Q: What surface of the target does the binder cover?

A: The target is an ISL3 family transposase from Rhodoblastus, possibly just one domain. An antibody Fv covers a patch of short strands, loops and helix edges, where hydrophobic side chains lie beside several arginines. The structures and binding effects described here are computed, and none is measured.

Q: Here is the target: MAESAPPTIADLKRMGLTGVLPLCRDCKHSGAVDFDALHLPDDTPFPLILRARRFRCEHCGSRDCQVTPDWRNYRASGMGR

And the starting Fv: VH: QVQLVQSGAEVKKPGSSVKVSCKASGGISSRYPISWVRQAPGQGLEWMGWIVRAFGKTNYAQKFQGRVIITADESSNTAYMELNSLKSEDTAVYYCAKLDEEFYFGFWIEDPGALDIWGQGTMVTVSS VL: DIVLTQTPLSLPVSLGDQASISCRSSQSLLDDGGDTYLHWYLQKPGQSPKLLIYKVSERFSGVPDRFSGSGSGTDFTLKISRVEAEDLGVYFCSQILHPRSVTFGAGTKLELK

How should I read the positions?

A: Numbering is sequential along each chain, not an antibody scheme. Binder residues carry VH or VL; all others are the target's. Each step is compared with the parent, the best design so far.

Q: VH Phe103, in CDR-H3, rests against Glu58. Give me a call on VH F103I: keep, cut, or indifferent?

A: Cut; predicted binding worsens sharply. No reliable bound arrangement emerges, so there are no new contacts to read. Isoleucine's branch next to the backbone may disturb the loop.

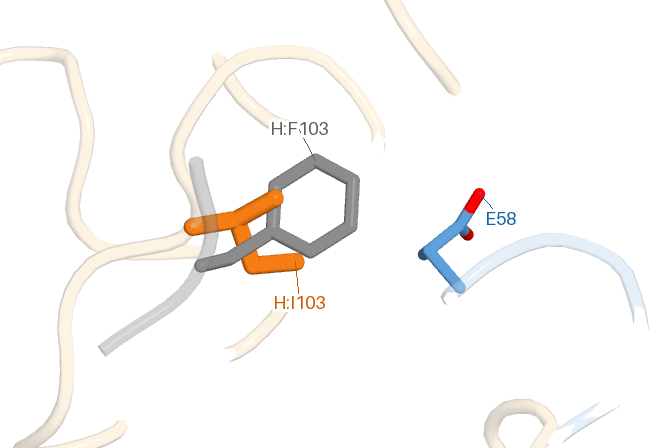
VH F103I beside Glu58, with the old side chain gray, the new one orange and target residues blue. The close-ups each come from a single predicted structure, whose polar contacts are dashed; the discussion ignores those that don't recur across predictions.

Q: VH Arg31, in CDR-H1, only grazes Ala37. Does VH R31P improve affinity?

A: No, predicted affinity drops steeply, and again the binder cannot be placed with confidence. So faint a contact hardly explains that; proline may distort the loop's backbone.

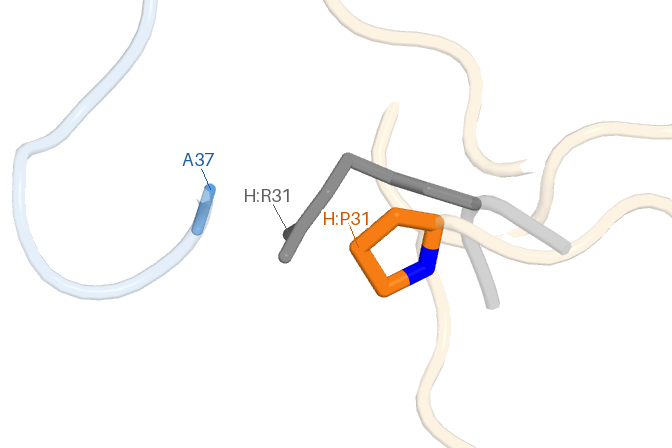
VH R31P near Ala37.

Q: VH Tyr104 lies against Ala32, Val33, Asp34 and Ala37, and hydrogen-bonds to Asp34. Could VH Y104V boost binding?

A: Yes, the model suggests it does, and this becomes the parent. Valine touches only Val33, but VH Phe105 now meets Gly31 and the VH Gly106 backbone hydrogen-bonds to His29. A smaller side chain may let the loop settle closer.

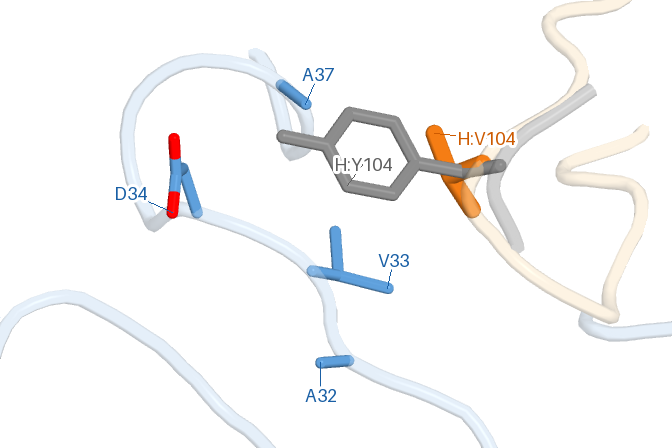
VH Y104V with Ala32, Val33, Asp34 and Ala37.

Q: VH Phe103 still sits against Glu58. Statement: VH F103L would impair recognition. True?

A: Not true; recognition is predicted to improve, and the mutation is carried forward. Leucine retains the Glu58 contact, so contacts alone do not explain the gain. Like phenylalanine and unlike isoleucine, it is unbranched at the beta carbon, which may suit this backbone.

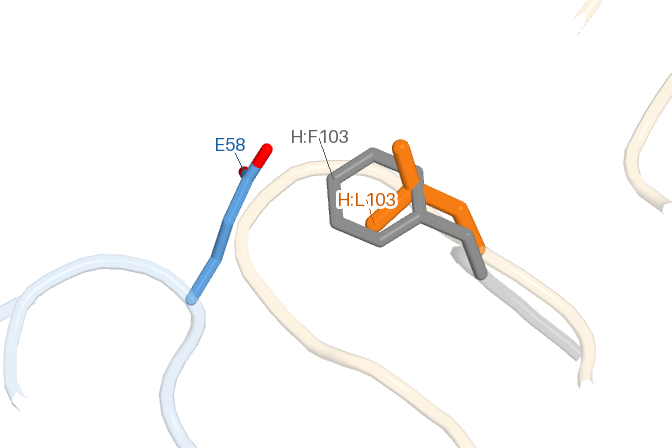
VH F103L beside Glu58.

Q: VH Asp111 brushes Arg53, VH Pro112 has no stable contact, and VL Gly33 skims Arg54 and Arg63. Can I order VH D111E, VH P112T and VL G33D together without losing binding?

A: No, predicted binding drops, so the parent stays. VH Glu111 forms a salt bridge with Arg53, and VL Asp33 with Arg54 and Arg63, while VH Thr112 stays clear. However, VH Glu110 loses its bridge to Arg56. The added acids may disrupt existing pairings, though no single mutation can be blamed.

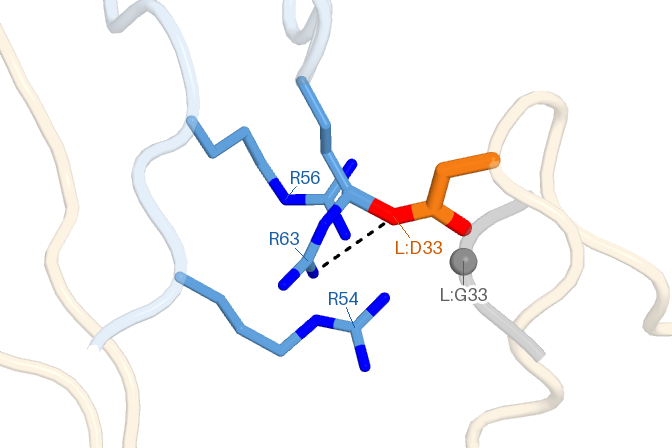
VL G33D with Arg54, Arg56 and Arg63.

Q: VH Phe105 covers Gly31 and Ala32, with a backbone hydrogen bond to Ala32. Is VH F105G an upgrade when combined with VH D111E and VH P112T?

A: Yes, a predicted upgrade, and all three enter the parent. VH Gly105 hardly reaches the target, VH Glu111 leans on Arg53, and VH Thr112 remains clear. VH Val104 gains Ala37, while VH Glu101 and VH Trp108 engage Arg56. The loop seems to reseat, but the credit belongs to the combination.

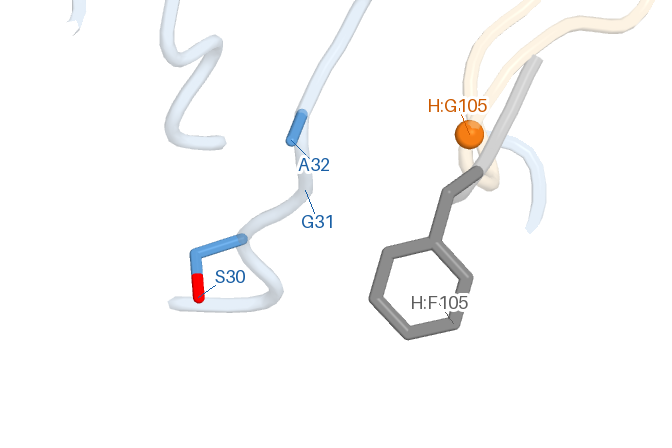
VH F105G with Ser30, Gly31 and Ala32.

Q: VH Val104 now touches Val33 and Ala37. Your call on VH V104P?

A: Cut; modelled binding worsens. Proline keeps both contacts, but VH Glu111 slips off Arg53. Its ring may constrain the loop unhelpfully.

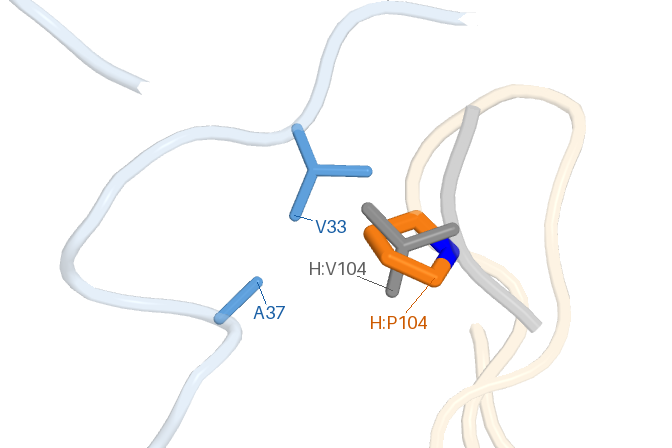
VH V104P with Val33 and Ala37.

Q: VH Ile109 nestles against Val33, Arg53 and Phe55. VL Asp31 pairs with Arg63, and VL Gly33 grazes Arg54. Do VH I109L, VL D31Y and VL G33D together improve affinity?

A: No, computed affinity drops, and they are discarded. VH Leu109 keeps only Phe55. VL Tyr31 touches Arg63 without a salt bridge, while VL Asp33 bridges Arg54 and Arg63. Poorer hydrophobic fit and the lost charge could each contribute.

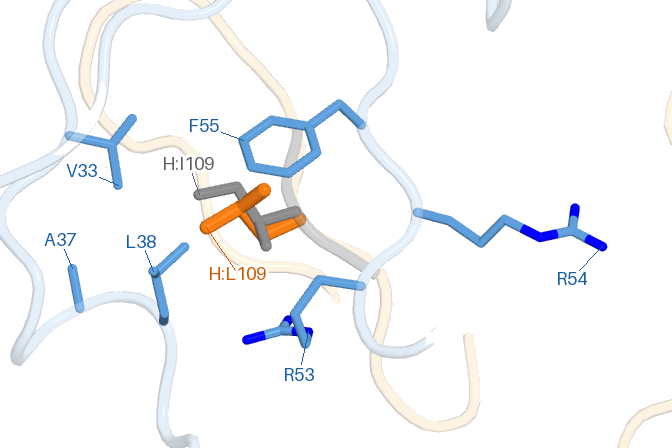
VH I109L with Val33, Ala37, Leu38, Arg53, Arg54 and Phe55.

Q: VH Glu111 leans on Arg53. Could reverting it with VH E111D boost binding?

A: No, it is predicted to reduce binding, so glutamate stays. Aspartate makes a salt bridge with Arg53, but VH Tyr32 loses its hydrogen bond to His39, and VL Asp32 approaches the like-charged Asp26. The shorter side chain may pull the binder into a poorer position.

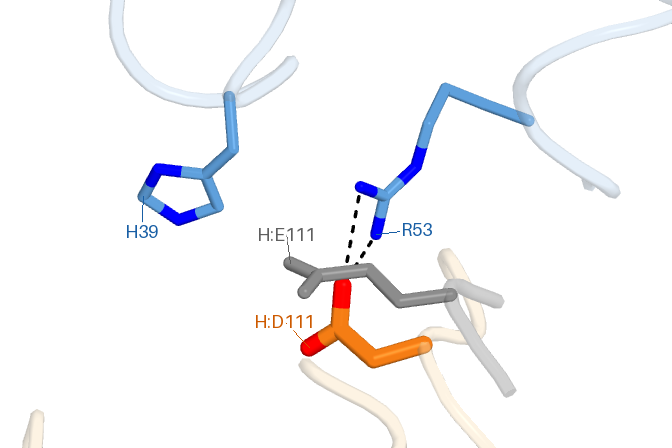
VH E111D with His39 and Arg53.

Q: VH Gly105 skims Gly31 and Ala32, VL Asp31 pairs with Arg63, and VL Leu97 brushes Arg63. Statement: VH G105K, VL D31Y and VL L97G together would impair recognition. True?

A: True in the prediction, so none is kept. VH Lys105 gains a backbone hydrogen bond to His29, VL Tyr31 has no lasting contact, and VL Gly97 still brushes Arg63. VH Phe107 also loses Cys24. Removing the VL Asp31 salt bridge is a plausible cause, but is not isolated.

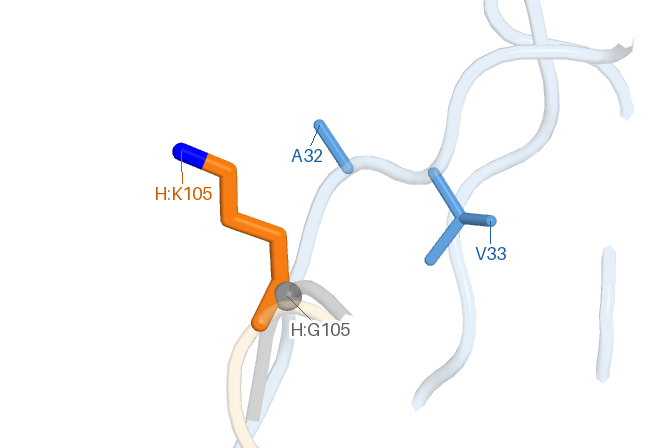
VH G105K with Ala32 and Val33.

Q: VL Gly33 grazes Arg54. Can I order VL G33D alone without losing binding?

A: Yes, predicted binding holds steady, leaving the parent unchanged. Aspartate bridges Arg54 and Arg63, but both already have acidic partners, so another may add little. This suggests it was not the sole cause of the earlier losses.

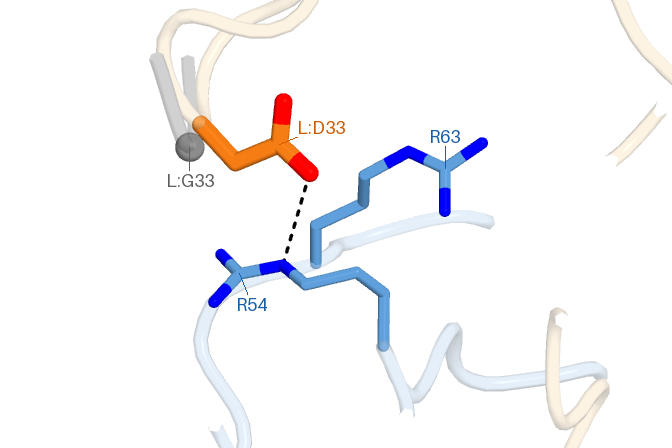
VL G33D with Arg54 and Arg63.

Q: VH Arg53, in CDR-H2, makes no consistent contact with the target. Is VH R53P an upgrade?

A: No, more of a sidegrade in the model, and it is not adopted. Proline makes no contact either, and this loop apparently accommodates it.

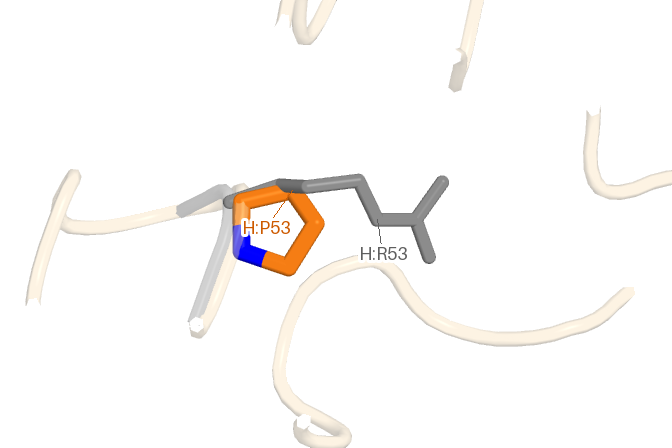
VH R53P, with no target residue close enough to draw.

Q: VL Pro99, in CDR-L3, rests on Arg56. Keep, cut, or indifferent on VL P99I?

A: Indifferent; predicted binding is flat, and proline stays. Isoleucine loses the contact, and the bridge from VH Glu101 to Arg56 goes too. Both may be dispensable.

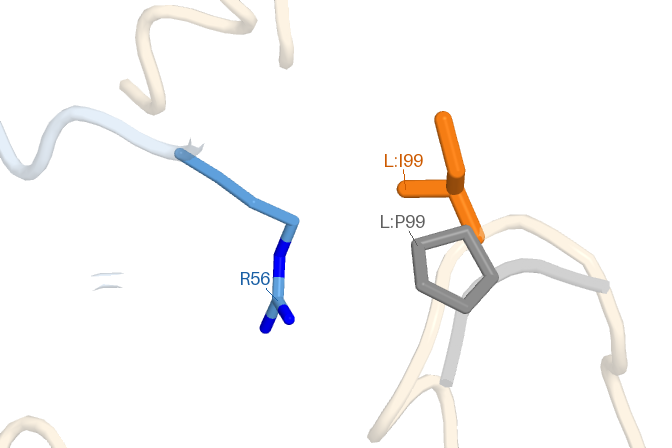
VL P99I near Arg56.

Q: VH Phe107 sits among Pro22, Leu23, Cys24, His29, Ser30, Phe55, Cys57 and Cys65. Does VH F107L improve affinity?

A: No, predicted affinity drops, so phenylalanine remains. Leucine reaches only Pro22, Phe55 and Cys65. Neighbouring residues gain hydrogen bonds, but these apparently cannot compensate for an underfilled pocket.

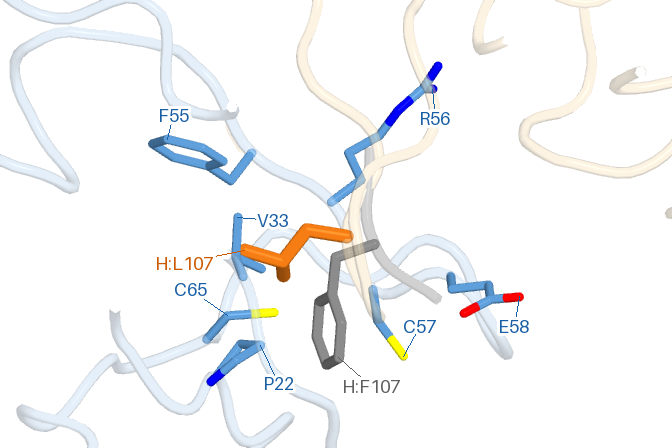
VH F107L with Pro22, Val33, Phe55, Arg56, Cys57, Glu58 and Cys65.

Q: VL Ile96 has no regular contact with the target. Could VL I96T boost binding?

A: No, binding is expected to stay level, and the parent stands. Threonine only just reaches Arg63, probably too peripheral a contact to matter.

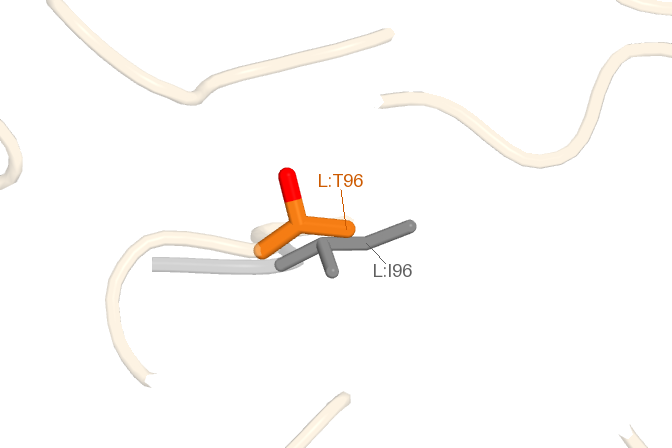
VL I96T, with no target residue close enough to draw.

Q: VH Glu102 hydrogen-bonds to His39, VL Gly33 grazes Arg54, and VL Pro99 rests on Arg56. Statement: VH E102S, VL G33D and VL P99I together would impair recognition. True?

A: Not true; predicted recognition stays steady, and the parent is retained. VH Ser102 merely brushes Ala37, VL Asp33 bridges Arg54 and Arg63, and VL Ile99 leaves Arg56. VH Glu111 picks up a hydrogen bond to His39, perhaps replacing the lost one.

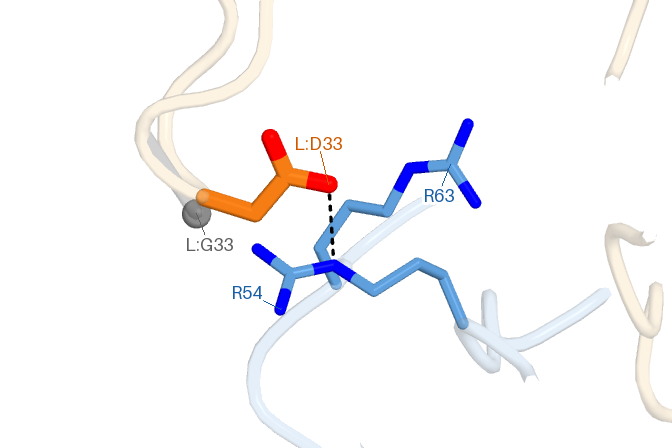
VL G33D with Arg54 and Arg63.

Q: Which design is best overall?

A: The one carrying VH F103L, Y104V, F105G, D111E and P112T, all in CDR-H3. It is predicted to bind far better than the start, with a confidently modelled interface.

Its sequence: VH: QVQLVQSGAEVKKPGSSVKVSCKASGGISSRYPISWVRQAPGQGLEWMGWIVRAFGKTNYAQKFQGRVIITADESSNTAYMELNSLKSEDTAVYYCAKLDEELVGGFWIEETGALDIWGQGTMVTVSS VL: DIVLTQTPLSLPVSLGDQASISCRSSQSLLDDGGDTYLHWYLQKPGQSPKLLIYKVSERFSGVPDRFSGSGSGTDFTLKISRVEAEDLGVYFCSQILHPRSVTFGAGTKLELK

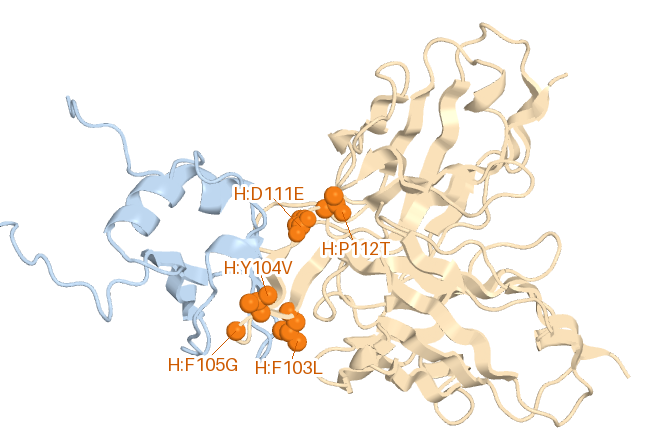
The final complex, with the target pale blue, the binder pale orange and side chains that differ from the start as orange spheres.

Q: What does this target want from a binder?

A: The predictions favor an interface built around CDR-H3. VH Phe107 fills the pocket by Pro22, Phe55 and the cysteines, where an aromatic ring beats leucine. VH Ile109 spans Val33, Arg53 and Phe55. The backbones of VH Gly106, Trp108 and Glu110 hydrogen-bond to Glu58, Arg56 and Arg54, respectively.

Nearby, they favor leucine at VH 103, compact valine at VH 104, and glutamate over aspartate at VH 111. Glycine at VH 105 and threonine at VH 112 have support only in combination.

Around the edge, VH Glu110, VL Asp31 and VL Asp35 pair with Arg63 or Arg54, VH Lys57 pairs with Glu58, and VH Tyr32 hydrogen-bonds to His39. Extra salt bridges alone bring no predicted gain. The predictions argue against isoleucine at VH 103, proline at VH 31 or VH 104, a smaller side chain at VH 107 and, less certainly, leucine at VH 109 or tyrosine at VL 31.